Student: The target is a bacterial universal stress protein: MTWLQKNRVLVPIDFSEESFAALNPAREFVQDSSQLYVLHVLSHLHPAEPGVVWNTIDDETRKKHAQEALYERLKNSEYQGAHLGILVGDPSSKIIDYAQEINADLIVIPSHGRTGLSRFFLGSVAERVIRFAHCPVVVLRK

The starting nanobody, numbered sequentially along its chain, is: EVQLVESGGGVVQPGGSLRLSCVASRIIFRSRHFAWYRQTPGNQRDWLATIFTDGSTVYADSVKGRFTVSRDNAKNTVYLQMNSLRPEDTALYYCRDITLDYWGQGTLVTVSS

Folding the sequences together gives this model.
Amino acid sequence: MTWLQKNRVLVPIDFSEESFAALNPAREFVQDSSQLYVLHVLSHLHPAEPGVVWNTIDDETRKKHAQEALYERLKNSEYQGAHLGILVGDPSSKIIDYAQEINADLIVIPSHGRTGLSRFFLGSVAERVIRFAHCPVVVLRK
Amino acid sequence: EVQLVESGGGVVQPGGSLRLSCVASRIIFRSRHFAWYRQTPGNQRDWLATIFTDGSTVYADSVKGRFTVSRDNAKNTVYLQMNSLRPEDTALYYCRDITLDYWGQGTLVTVSS
Repeated sequence: MTWLQKNRVLVPIDFSEESFAALNPAREFVQDSSQLYVLHVLSHLHPAEPGVVWNTIDDETRKKHAQEALYERLKNSEYQGAHLGILVGDPSSKIIDYAQEINADLIVIPSHGRTGLSRFFLGSVAERVIRFAHCPVVVLRK
Repeated sequence: EVQLVESGGGVVQPGGSLRLSCVASRIIFRSRHFAWYRQTPGNQRDWLATIFTDGSTVYADSVKGRFTVSRDNAKNTVYLQMNSLRPEDTALYYCRDITLDYWGQGTLVTVSS
């Protein structure tokens, strides 16, 4: 009975349409969009040459841009009110840790990223999340 | 630049209490979730507690009932009240903005007889 009713649902987003589409089934598990936690994980930057650094390609700027992009995408949607987070690091590790840190009771992710073989092959991020998450994981195939 | 500065660490006897503070600057404080972590030498940082923008909290089982996290939006400060301290609570304690992934530099807590 209460298994289908969740309190904090984590939805990792990589800015693909498939990842944003995961918000729809995720929303069905909660009573309000404020129970949705949208997370984007930026990869680490390689050590930068001075010219790259002064062009504002650093983690501060990348986080601000990603936060603005998430907000603009969702502000006039049915998911307004969702919590938006940006972390830097390895996507699978950060998703797993963040789920614990917010005490998520469900993670909703797509099964694959961007290859044409994805219906038969689980993406590496989803595979690790399934193996190591502390809570149930819903993997979507669309 | 965003800065998180922890303070309030020190030496305390077992059974004692400490209150840690984390002052944040150059952020929109009331829009951020914060968490506390601790680290002992040679180990990964352990998550302890999270405080959300609405003031609600979650705790790791290891500290539930002994530690209390709170926030004061007017002072841009997050607190960690630590009671009934044990020698195993000895660690470097960090605060973190988990909304945008900013870390403090940590404050040392030593619990010794």

Tutor: Every structure and every effect on binding discussed here is a computed prediction, not a measurement.

Student: The first mutant is T50→N/F52→L, in CDR2. T50 hydrogen-bonds to the backbone of target E101, and F52 rests against target R8, Y37 and I102. What happens?

Tutor: It is predicted to bind much worse, with no reliable placement on the target. Asparagine may miss the backbone bond, or leucine may cover too little of the aromatic ring's patch, but the pair doesn't tell us which.

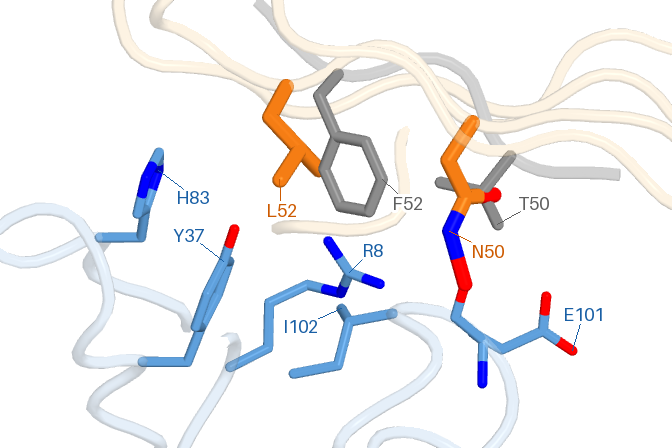
T50→N/F52→L near target R8, Y37, E101 and I102, with old side chains gray, new ones orange and target residues blue. Each close-up shows one of several predicted models, with close polar atoms joined by dashes; a bond that most other predictions lack is treated as absent in the text.

Student: What about R96→H/L100→A, in CDR3? R96 forms a salt bridge with target E101, close to the like-charged K94. L100 contacts target Q67 and I86, and its backbone bonds to K63.

Tutor: Predicted affinity is far lower, and the binding mode is uncertain. Histidine is shorter than arginine and mostly neutral, while alanine offers little surface for packing, so either could be responsible.

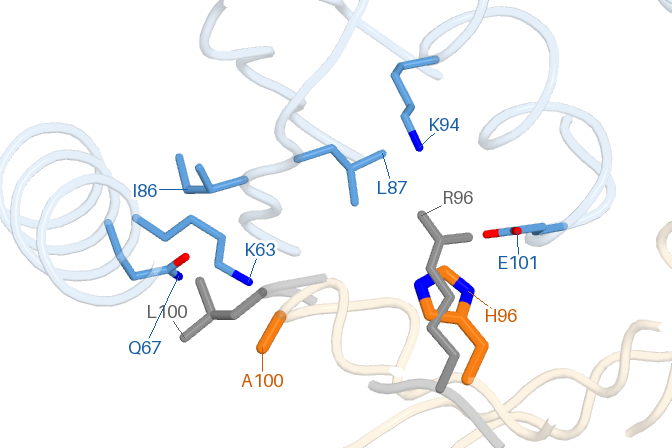
R96→H/L100→A with target K63, Q67, I86, K94 and E101.

Student: Binder Y102, at the end of CDR3, lies against E60 and K63 on a target helix. How does Y102→V fare?

Tutor: This mutant is predicted to bind much worse. There is no trustworthy pose to inspect, though a short, branched valine plausibly cannot reach the helix as tyrosine does.

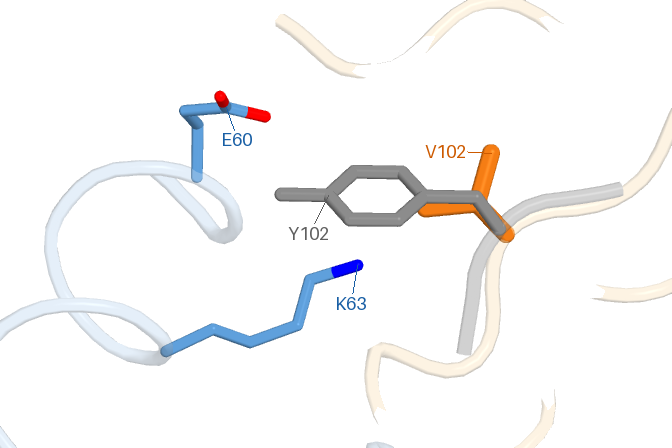
Y102→V laid onto the earlier design's pose, beside target E60 and K63.

Student: Next is H33→L/D101→F. H33, in CDR1, touches and hydrogen-bonds to target H83. Binder D101 contacts target L87 and bonds to the backbone of V88, while its own backbone bonds to K63.

Tutor: Predicted affinity drops sharply, and no convincing complex emerges. Both mutations replace a polar side chain with one that cannot hydrogen-bond, which may be the trouble.

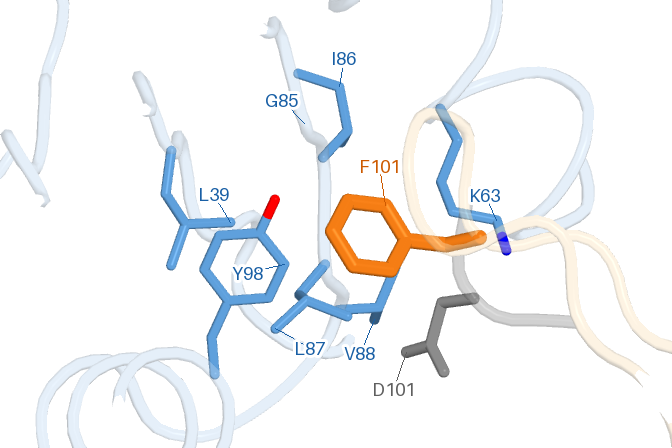
D101→F near target K63, I86, L87 and V88.

Student: And T50→W alone, at the threonine that bonds to the backbone of target E101?

Tutor: It is predicted to bind far worse, without a dependable pose. Tryptophan removes the hydroxyl and puts a large ring system close to the target's main chain. I infer that this spot suits something small and polar.

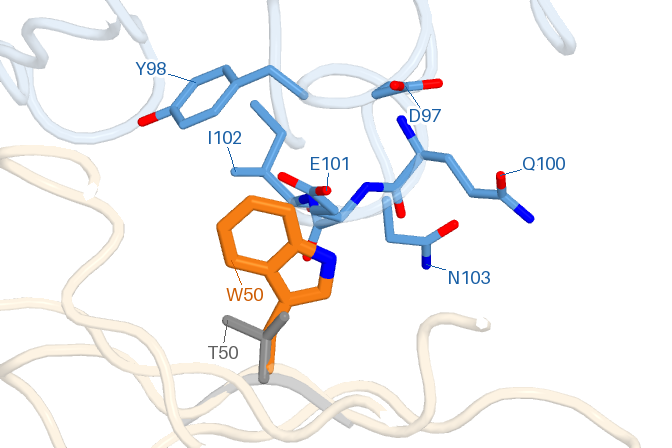
T50→W laid onto the earlier design's pose, near target Q100, E101, I102 and N103.

Student: What does D101→F do by itself, replacing the aspartate next to target L87 and V88?

Tutor: Predicted affinity is much lower and the placement is unresolved, so this mutation is harmful even with H33 intact. A neighboring leucine might seem to invite a hydrophobic partner, but the exposed backbone of V88 probably needs a hydrogen-bond acceptor.

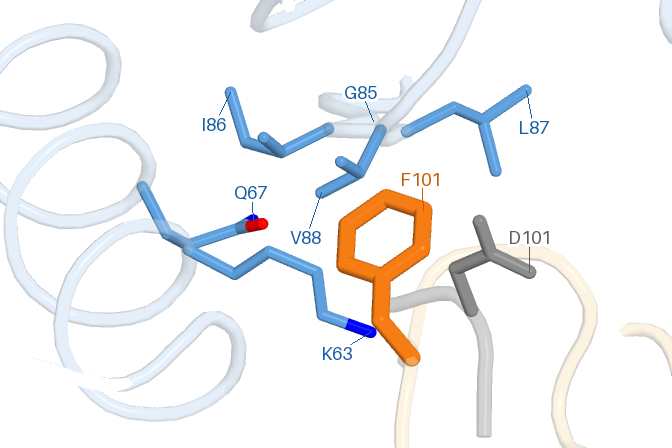
D101→F with target K63, I86, L87 and V88.

Student: Now T53→S/L100→F. T53, in CDR2, only grazes target H83, and L100 sits against target Q67 and I86.

Tutor: The pair is predicted to bind much worse. S53 has no consistent partner. F100 keeps the backbone bond and packs against target K63, Q67 and I86, but binder D101 loses its hydrogen bonds to K63 and V88. The ring may be nudging the loop out of position.

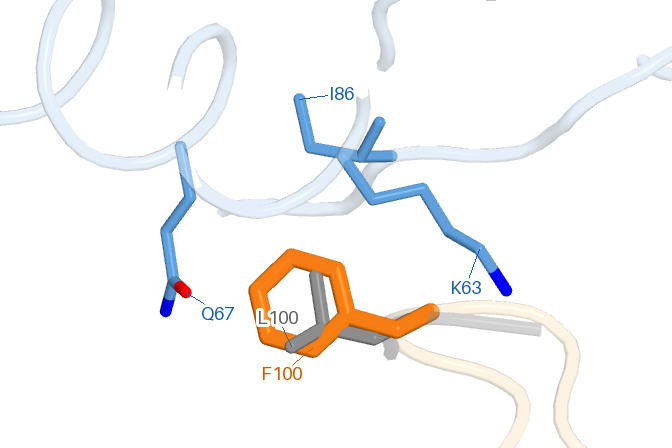
L100→F among target K63, Q67 and I86.

Student: Suppose T53 stays and only L100→F is made, at that same Q67 and I86 patch?

Tutor: Predicted affinity is still far lower. F100 keeps leucine's contacts, and binder I98 gains one with target E101. However, binder H33 lets go of target H83, and F52 of target Y37. The rigid ring seems to fit only by shifting the nanobody at a cost elsewhere.

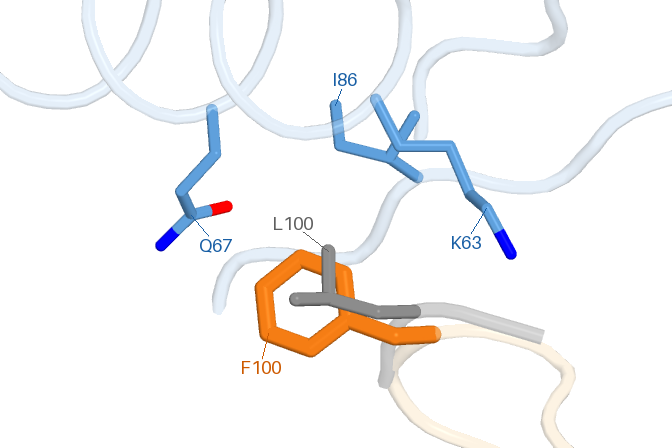
L100→F beside target K63, Q67 and I86.

Student: How about T53→I/R96→K? T53 hardly reaches target H83, and R96 pairs with target E101 near K94.

Tutor: This mutant is predicted to bind better and becomes the best design so far. I53 still only brushes H83, and K96 keeps the salt bridge, with K94 still close. Binder T50 and I98 now pack against target E101, and binder D101 gains a salt bridge with K94. Lysine's smaller charged tip may let these neighbors settle closer, but neither mutation appears alone, so neither can take the credit.

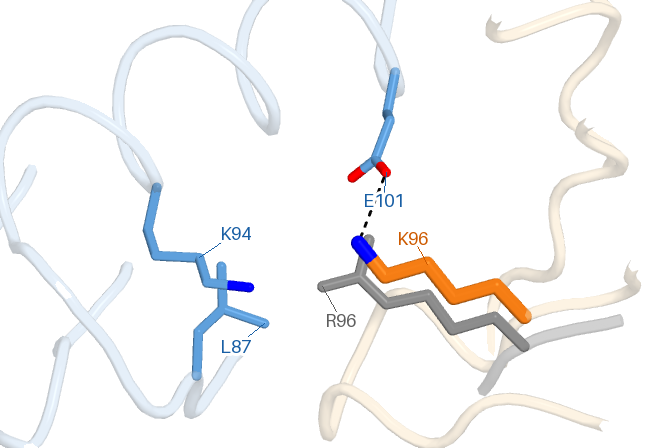
R96→K with target L87, K94 and E101.

Student: Keeping I53 and K96, we add T50→N/D101→E. T50 bonds to and packs against target E101, while binder D101 engages target L87, V88 and K94.

Tutor: Relative to the best design so far, predicted affinity falls steeply, and no pose is credible. Both mutations preserve polarity but lengthen the side chain. These bonds may demand an exact reach, although the two effects cannot be separated.

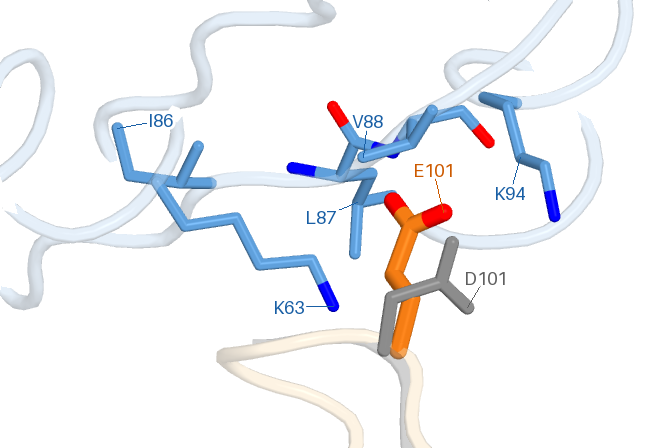
D101→E laid onto the earlier design's pose, near target L87, V88 and K94.

Student: What about F52→L/L100→I on the best design so far? F52 covers target R8, Y37 and I102, and L100 covers Q67 and I86.

Tutor: It is predicted to bind much worse. L52 retains R8 and I102 but misses target Y37. I100 keeps only its backbone bond to K63, and binder Y102 loses its packing and a hydrogen bond with target E60. Leucine probably lacks the ring's breadth, and isoleucine's early branch may point its bulk away from the patch. Either could contribute.

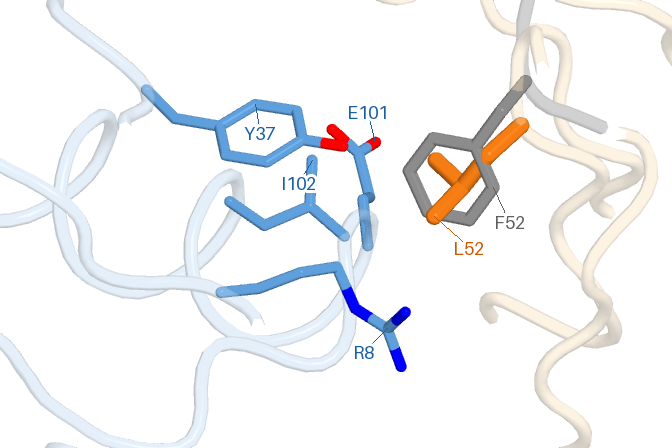
F52→L against target R8, Y37 and I102.

Student: D101→N keeps the size of the aspartate that touches target L87, bonds to V88 and pairs with K94. What is the prediction?

Tutor: Affinity is predicted to be far lower, with no well-defined complex. Asparagine can still hydrogen-bond, but it cannot form the salt bridge. Together with the phenylalanine result, that suggests the carboxylate itself matters.

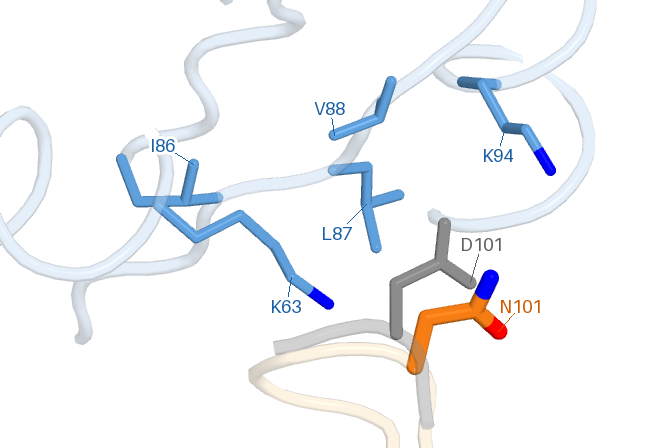
D101→N near target L87, V88 and K94.

Student: And K96→S? That lysine pairs with target E101 but also sits near the positive K94.

Tutor: The mutant is predicted to bind much worse, and its pose is unreliable. Serine would remove any repulsion from K94, but also the salt bridge, which appears to be worth more. Arginine and lysine both supply the length and charge that serine and histidine largely lack.

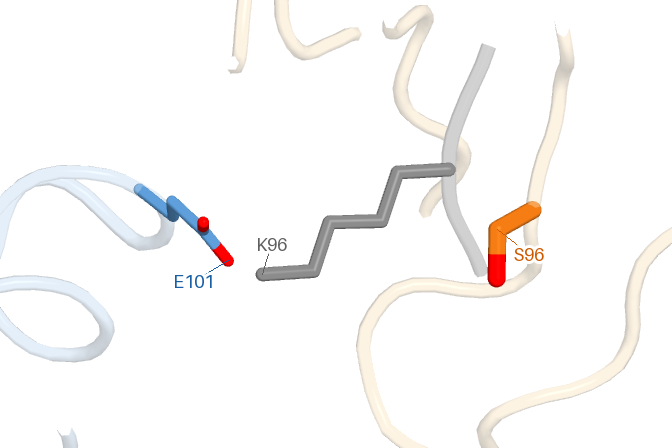
K96→S facing target E101.

Student: What happens with L100→M, where leucine contacts target Q67 and I86 and bonds through its backbone to K63?

Tutor: Predicted affinity is higher, making this the best design so far. M100 keeps those interactions and also packs against K63. Its flexible, unbranched chain probably fits between the target's helix and strand better than a ring or a branched chain. Binder Y102 loses its contacts with target E60, so those seem dispensable here, and they may not fully explain the Y102→V result.

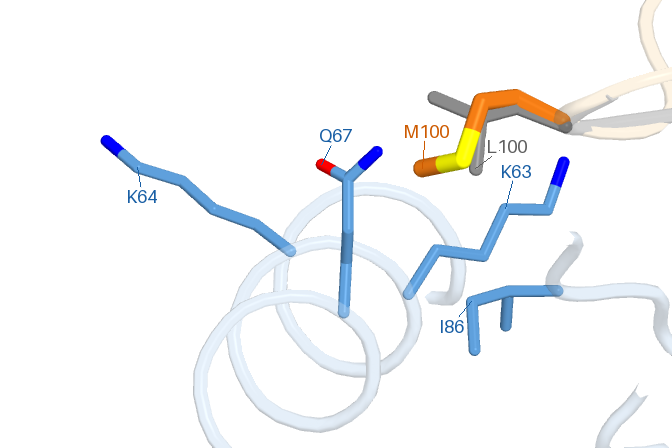
L100→M among target K63, K64, Q67 and I86.

Student: From that design comes M100→G, at the methionine lying against target K63, Q67 and I86. How does it do?

Tutor: It is predicted to bind far worse. G100 retains just the backbone bond to K63. Binder Y102 regains target E60, but I53 loses target H83, I98 loses target Y98, and T99 loses its backbone bond with target I86. The side chain at 100 likely anchors the loop, and glycine's flexibility may loosen it further.

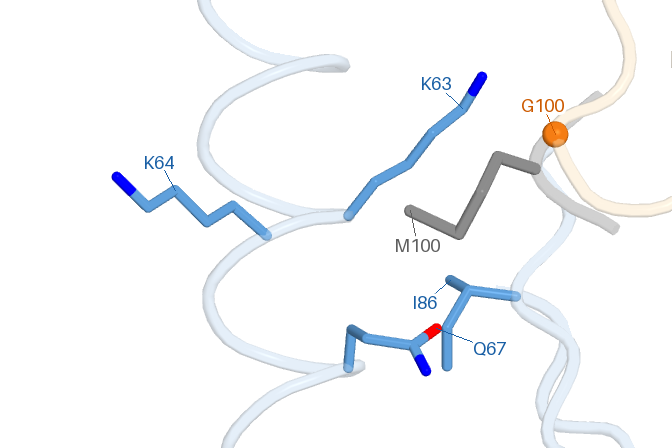
M100→G with target K63, K64, Q67 and I86.

Student: Which design is best overall?

Tutor: The one carrying T53→I/R96→K/L100→M. It has a confidently modelled interface and is predicted to bind much better than the starting nanobody: EVQLVESGGGVVQPGGSLRLSCVASRIIFRSRHFAWYRQTPGNQRDWLATIFIDGSTVYADSVKGRFTVSRDNAKNTVYLQMNSLRPEDTALYYCKDITMDYWGQGTLVTVSS

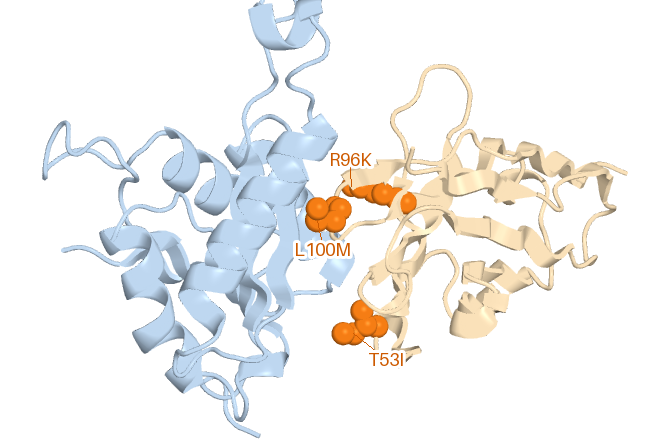
The whole final complex, with the target pale blue, the binder pale orange and the side chains that differ from the start as orange spheres.

Student: So what does this target want from a binder?

Tutor: The predictions favor a CDR3 held along the target strand from I86 to V88. That means a backbone bond from T99, a flexible hydrophobic side chain at 100, preferably methionine, and aspartate at 101 to meet the V88 backbone and K94.

Target E101 is the other hub. It favors a long, positive residue at binder 96 and a small threonine at 50, with binder I98 and the framework's Y37 and W47 around it. The best design also has F52 on target R8, Y37 and I102, and H33 and I53 on H83, though no single mutation tests those positions.

The predictions argue against bulk at binder 50, losing the charge at 96 or 101, a ring or glycine at 100, and valine at 102. Even conservative mutations can be costly, so judge each by what it does across the whole interface.